The target is a flagellar FlbD family protein from Desulfobulbus.

Target sequence: MIKLTRINHSEFYLNPDLIKGIEQTPDTIITLINGDHVLVREKAEEIIDKIIDFRVRVIHQSRQDVTL

Starting minibinder sequence: SPPPDTFPLLLERLGIVVVEDPDGRIRVKIARSRRDLREIVREFIRENPGLRDAFRENRRRYGDDPEAAIRAFREWRRRRRQ

Predicted structure:
């Protein structure tokens, strides 16, 4: 899960595996795999960094589990 | 043509494609599979054929080295914050 902030400043958690795309012009819009759009305060590059950290951690854990 | 480290970034092992357009628009696509990743890349190249060489260079530099790709992304992010 990654923590994000709506335009109204409310916080929420999103499973980054549900993210299809991100567009910033300059407002940041997340498109989910189900077609829903989420407008957030974070910049695209910050969201990508959160996704990287999440996916790197999952990859390392999955490889360790497989070797068992 | 743009420098290799300022426009597109292909995080191939992570399935993330980042493109900054010349007008400053940032578009990110996240692949669910290798086939999806190839289609995403083809779509970007269809819109801007100049990206073909940049993605090829990205794959050559970072395709087998996800840590180097992440460092390149974080350097790009740092430059944007300035």
């Amino acid at each position: 899960m990654i923590k994000l902030t709506r335009i109204n400043h409310s916080e929420f958690y999103l499973n980054p595996d549900l993210i299809k795309g991100i567009e910033q012009t300059p407002d940041t819009i997340i498109t989910l795999i189900n077609g829903d759009h989420v407008l957030v305060r974070e910049k695209a590059e910050e969201i990508i960094d959160k996704i990287i950290d999440f996916r790197v951690r999952v990859i390392h854990q999955s490889r360790q589990d497989v070797t068992l | 043509s743009p420098p290799p480290d300022t426009f597109p970034l292909l995080l191939e092992r992570l399935g993330i494609v980042v493109v900054e357009d010349p007008d400053g628009r940032i578009r990110v696509k996240i692949a669910r599979s290798r086939r999806d990743l190839r289609e995403i890349v083809r779509e970007f190249i269809r819109e801007n054929p100049g990206l073909r060489d940049a993605f090829r260079e990205n794959r050559r530099r970072y395709g087998d080295d996800p840590e180097a790709a992440i460092r390149a992304f974080r350097e790009w992010r740092r430059r944007r914050r300035q």

Every structure and effect described here came from computational prediction, and none was measured.

## Trial 1: Leu14 and Ile26

The binder edits p.Leu14Arg and p.Ile26Thr were together predicted to be deleterious. Loop residue 14 left target Ile52 for Arg55 and Ile59, while strand residue 26 kept its backbone hydrogen bond to target Gln24. Binder Phe73 also lost contact with target Glu45, Asp49 and Ile52, suggesting poorer coverage of the target helix.

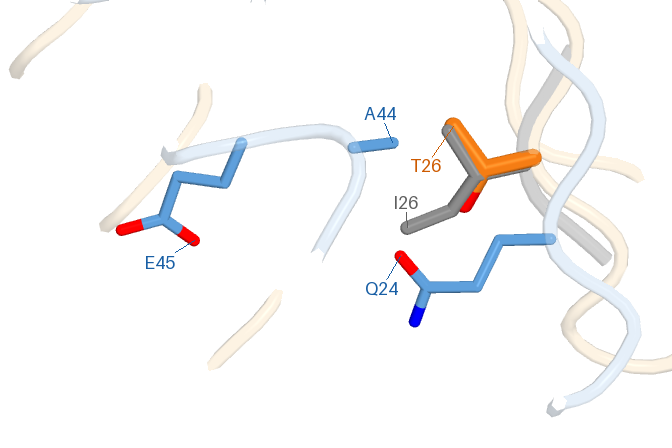
p.Ile26Thr near target Gln24, Ala44 and Glu45, with the old side chain gray, the new one orange and target residues blue. The close-ups each come from a single predicted structure, whose polar contacts are dashed; some don't hold up in repeat predictions, and the text doesn't count them.

## Trial 2: Leu11 and Ile16

Combining p.Leu11Ala with p.Ile16Asp was predicted to be severely damaging. Both strand residues had grazed the target's hydrophobic patch around Ile52. Ala11 lost that contact, and Asp16 formed a salt bridge with target Arg55, which apparently could not compensate for removing nonpolar side chains.

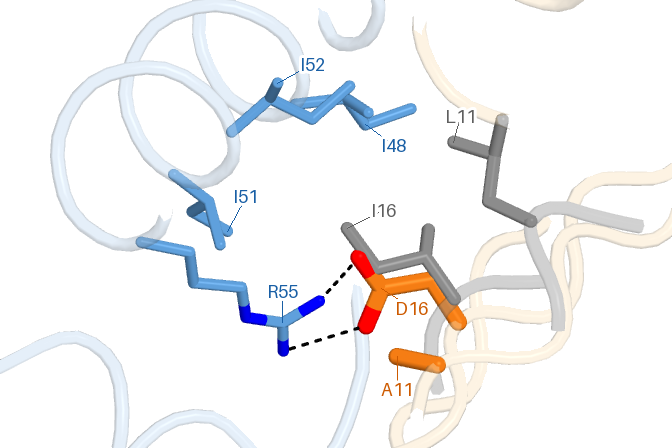
p.Ile16Asp and p.Leu11Ala with target Ile48, Ile51, Ile52 and Arg55.

## Trial 3: Ile30 and Ala31

The pair p.Ile30Trp and p.Ala31Glu was predicted to be strongly deleterious. Binder Ile30 had rested against target Ile19 and paired its backbone with Lys20. The variant could not be placed reliably on the target, so contacts could not explain the result.

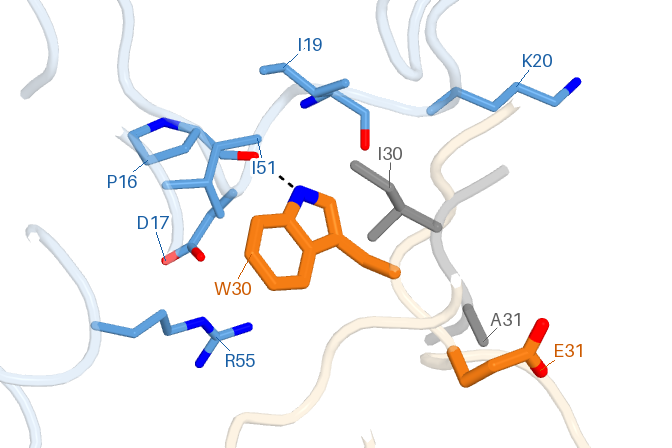
p.Ile30Trp and p.Ala31Glu with target Ile19, Lys20, Ile51 and Arg55.

## Trial 4: Gly15 and Val28

A damaging effect was predicted for p.Gly15Glu with p.Val28Ile. Glu15, like the glycine, only brushed target Arg55. Ile28 kept the valine's contacts and added target Ala44, but binder Val18 came away from target Ile48. The extra methyl group may have crowded a snug site.

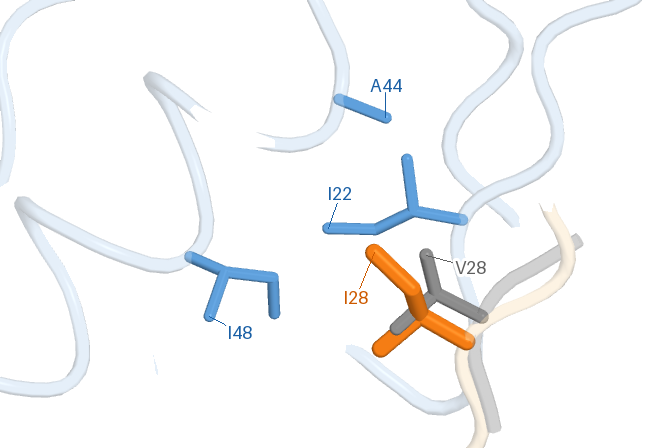
p.Val28Ile beside target Ile22, Ala44 and Ile48.

## Trial 5: Arg27 and Arg32

Together, p.Arg27Val and p.Arg32Pro were predicted to be neutral, and the baseline stayed unchanged. Strand residue 27 loosened its contact with target Glu23, and loop residue 32 lost its hydrogen bonds to the backbone of target Asp17 and Ile19. Neither arginine seemed essential.

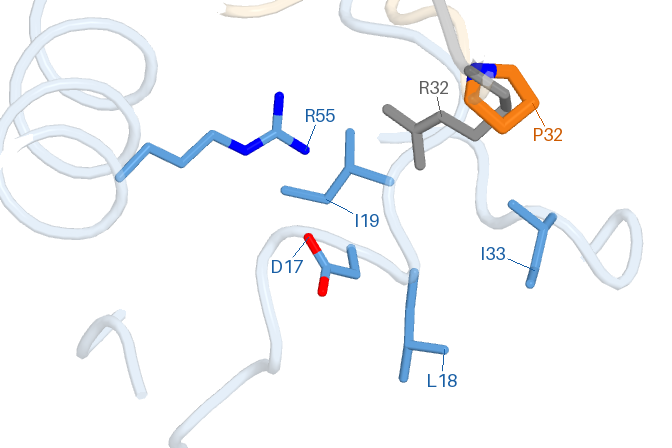
p.Arg32Pro with target Asp17, Ile19 and Arg55.

## Trial 6: Ala31 and Phe73

The edits p.Ala31Asp and p.Phe73Lys were predicted to be deleterious. On the binder's third helix, Phe73 had lain across target Glu45, Ile48, Asp49 and Ile52, whereas lysine only skimmed Asp49. The binder shifted, losing contacts made by its Leu14 and Val18. A charge may suit this partly hydrophobic site poorly, though Asp31 could also have contributed.

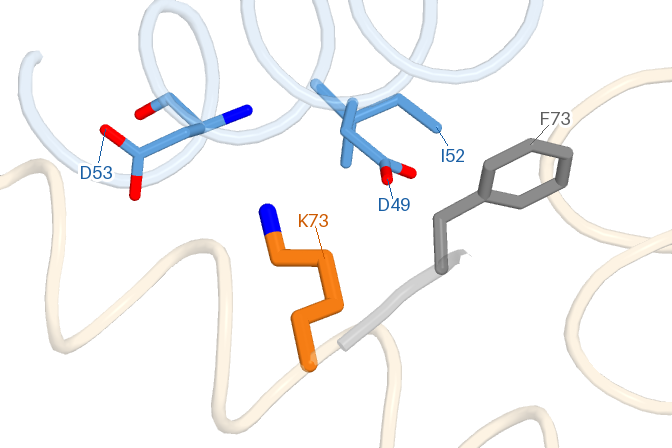
p.Phe73Lys with target Asp49, Ile52 and Asp53, the old binder overlaid on the new pose.

## Trial 7: Ile26 and Phe73

Pairing p.Ile26Lys with p.Phe73Trp was predicted to be tolerated, without replacing the baseline. Lys26 kept the backbone bond to target Gln24 and gained a salt bridge with Glu45. Trp73 still covered target Ile48 and Ile52 and hydrogen-bonded to Asp49, suggesting room for a larger ring.

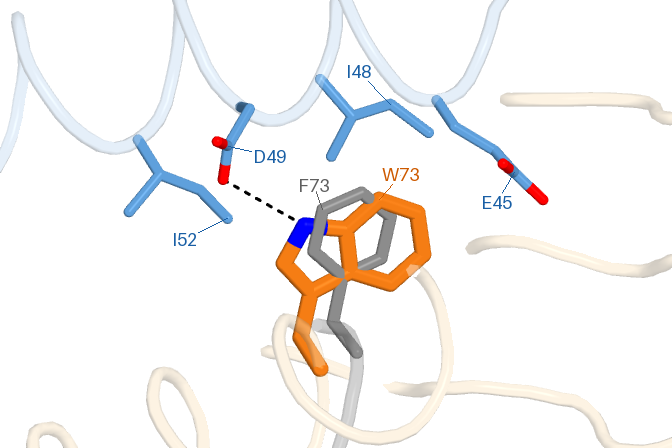
p.Phe73Trp beside target Glu45, Ile48, Asp49 and Ile52.

## Trial 8: Pro66 and Arg77

The helix edits p.Pro66Leu and p.Arg77Ala were predicted to be beneficial, and both entered the baseline. Leu66 made slight contact with target Ile59. Ala77 stayed against target Glu45 but gave up the contact with Glu46 and the salt bridge with Asp49. These contacts did not readily explain the gain; replacing proline may have steadied the helix.

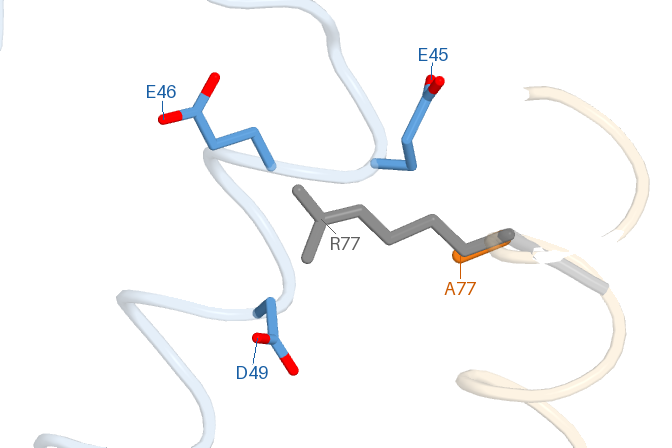
p.Arg77Ala with target Glu45, Glu46 and Asp49.

## Trial 9: Leu66 and Ala77

At the same positions, p.Leu66Arg and p.Ala77His were predicted to be damaging. Arg66 still grazed target Ile59 and His77 still met target Glu45, so the contacts offered no explanation. Histidine's weaker preference for helices was one possible cause.

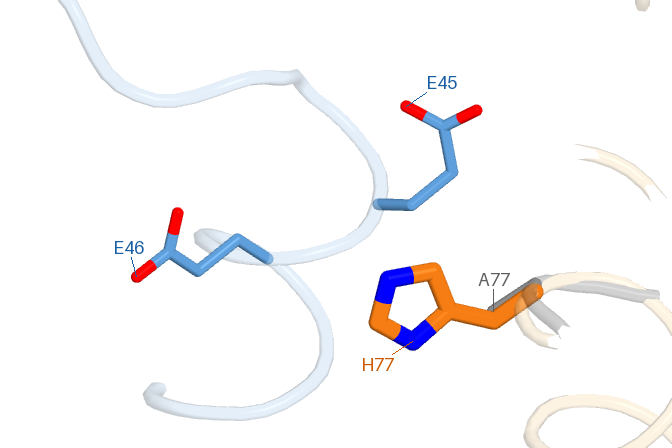
p.Ala77His near target Glu45 and Glu46.

## Trial 10: Arg25 and Arg74

The prediction for p.Arg25Tyr with p.Arg74Tyr was neutral, and neither was kept. Tyr25 preserved the contact with target Thr25. Tyr74 lay against target Asp49 and hydrogen-bonded to it, which apparently sufficed in place of the arginine's salt bridges to Asp49 and Asp53.

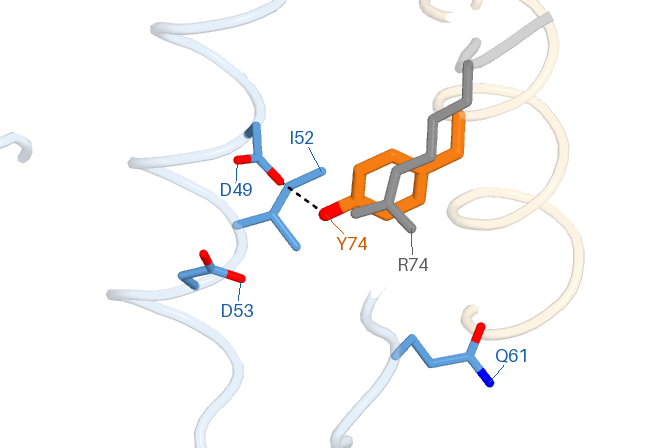
p.Arg74Tyr with target Asp49, Ile52 and Asp53.

## Trial 11: Val18 and Ile30

The strand edits p.Val18Ile and p.Ile30Met were predicted to be advantageous and joined the baseline. Ile18 touched target Ile48 more lightly than valine had. Met30 kept its contact with target Ile19 and its backbone bond to Lys20, while also nestling against Lys20 and Ile51. Its flexible, nonpolar reach plausibly helped, although neither edit was tested alone.

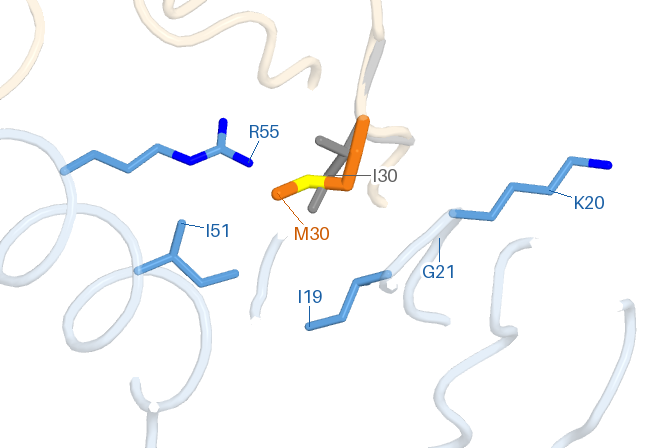
p.Ile30Met beside target Ile19, Lys20 and Ile51.

## Trial 12: Thr6 and Ala77

Introducing p.Thr6Pro and p.Ala77Arg was predicted to be deleterious. Arg77 regained its salt bridge with target Asp49, while loop residue 6 had no stable target contact before or after. The contacts left the decline unexplained.

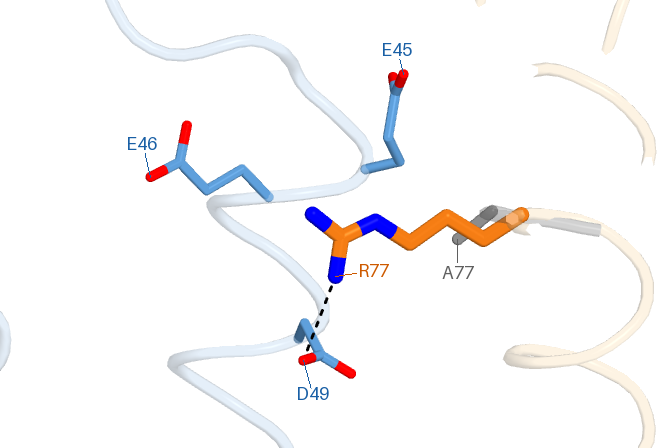
p.Ala77Arg with target Glu45, Glu46 and Asp49.

## Trial 13: Arg13 and Glu67

The combination of p.Arg13Val and p.Glu67Pro was predicted to be damaging. Neither position engaged the target consistently in either design, so any cause was probably indirect. Proline, which lacks a backbone amide hydrogen, may have disturbed the binder's third helix.

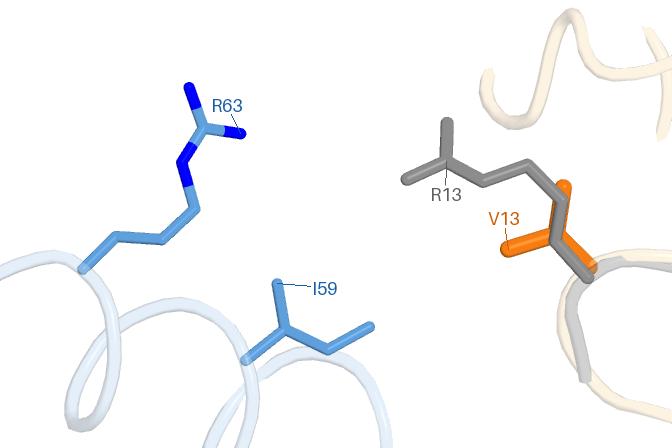
p.Arg13Val with target Ile59 and Arg63.

## Trial 14: Lys29 and Phe73

The edits p.Lys29Thr and p.Phe73Ala were predicted to be tolerated but were not carried forward. Thr29 still brushed target Lys20 and Gly21. Ala73 touched only target Ile52, but binder Arg74 now met Ile52 too, and binder Trp76 reached target Ala44 and Ile48. These neighbours may have compensated for the missing ring.

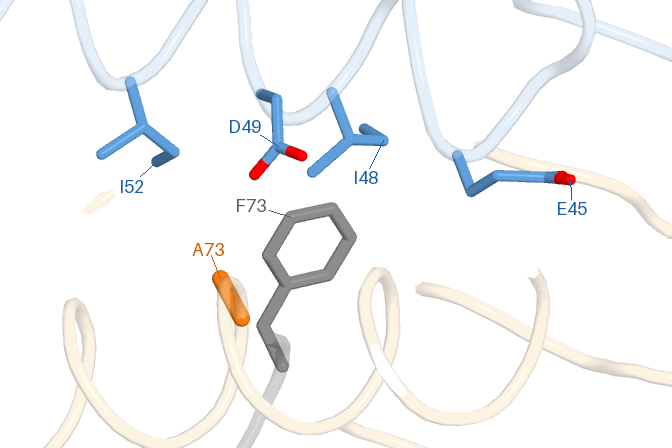
p.Phe73Ala with target Glu45, Ile48, Asp49 and Ile52.

## Trial 15: Arg25 and Ile26

A deleterious effect was predicted for p.Arg25Asn with p.Ile26Gln. Asn25 lost the salt bridge to target Glu23. Gln26 kept its backbone pairing but exchanged close contact with target Gln24 and Ala44 for a hydrogen bond to Glu45, which perhaps did not repay these losses.

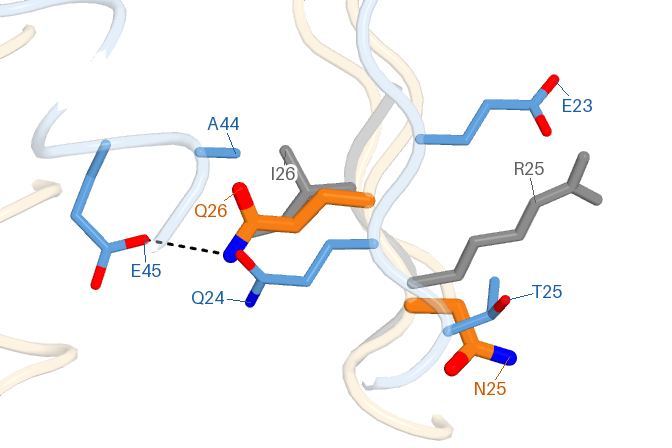
p.Ile26Gln and p.Arg25Asn with target Glu23, Gln24, Ala44 and Glu45.

## Trial 16: Val28 and Lys29

Together, p.Val28Gln and p.Lys29Tyr were predicted to be severely damaging. Gln28 occupied the valine's site against target Ile22 and Ile48, probably burying a polar amide among nonpolar groups. Tyr29 settled against target Gly21, and binder Met30 lost its side-chain contact with target Lys20.

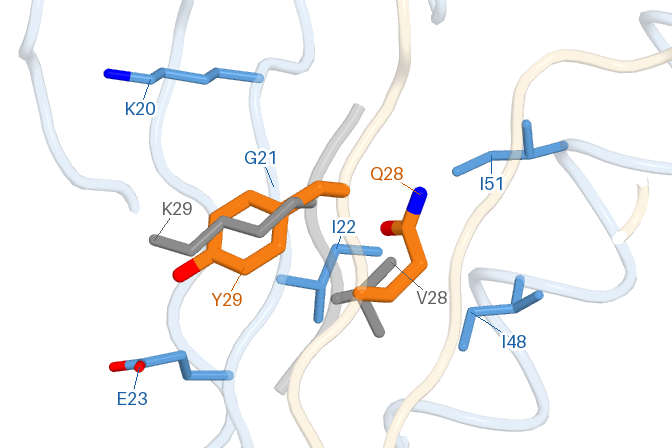
p.Val28Gln and p.Lys29Tyr with target Lys20, Gly21, Ile22 and Ile48.

## The resulting design

The best design came from trial 11 and carried p.Val18Ile, p.Ile30Met, p.Pro66Leu and p.Arg77Ala. Together these were predicted to be strongly beneficial relative to the start, with a confidently modelled interface.

Final sequence: SPPPDTFPLLLERLGIVIVEDPDGRIRVKMARSRRDLREIVREFIRENPGLRDAFRENRRRYGDDLEAAIRAFREWARRRRQ

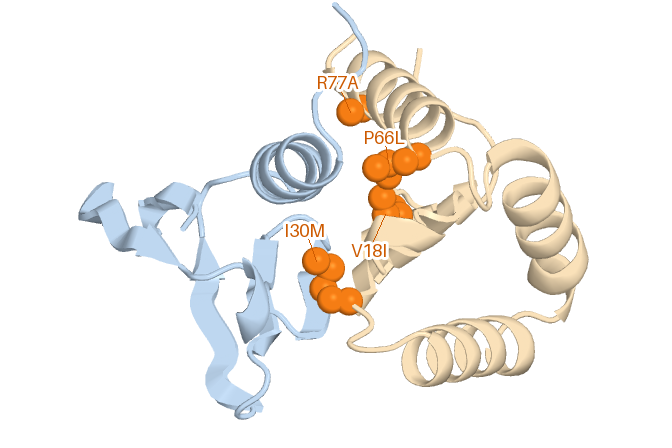
The final complex, with the target pale blue, the binder pale orange and side chains differing from the start as orange spheres.

## What the target wants from a binder

The predictions favored a binder strand whose residues 26, 28 and 30 paired with the backbone of target Gln24, Ile22 and Lys20. Nonpolar side chains suited it: isoleucine at 26, compact valine at 28 and flexible methionine at 30, reaching target Ile51.

Alongside, they favored a helix covering target Ile48 and Ile52 with binder Ile70 and Phe73. Binder Arg74, Trp76 and Arg80 met the target's acidic rim of Glu45, Asp49 and Asp53. Position 73 tolerated tryptophan or alanine, 74 tolerated tyrosine, and alanine sufficed at 77, so individual salt bridges appeared dispensable.

Because edits came in pairs, the things to avoid remain inferences: charge at binder positions 14, 16, 31 or 73, a larger or polar residue at 28, a bulky ring at 30, and proline in the third helix.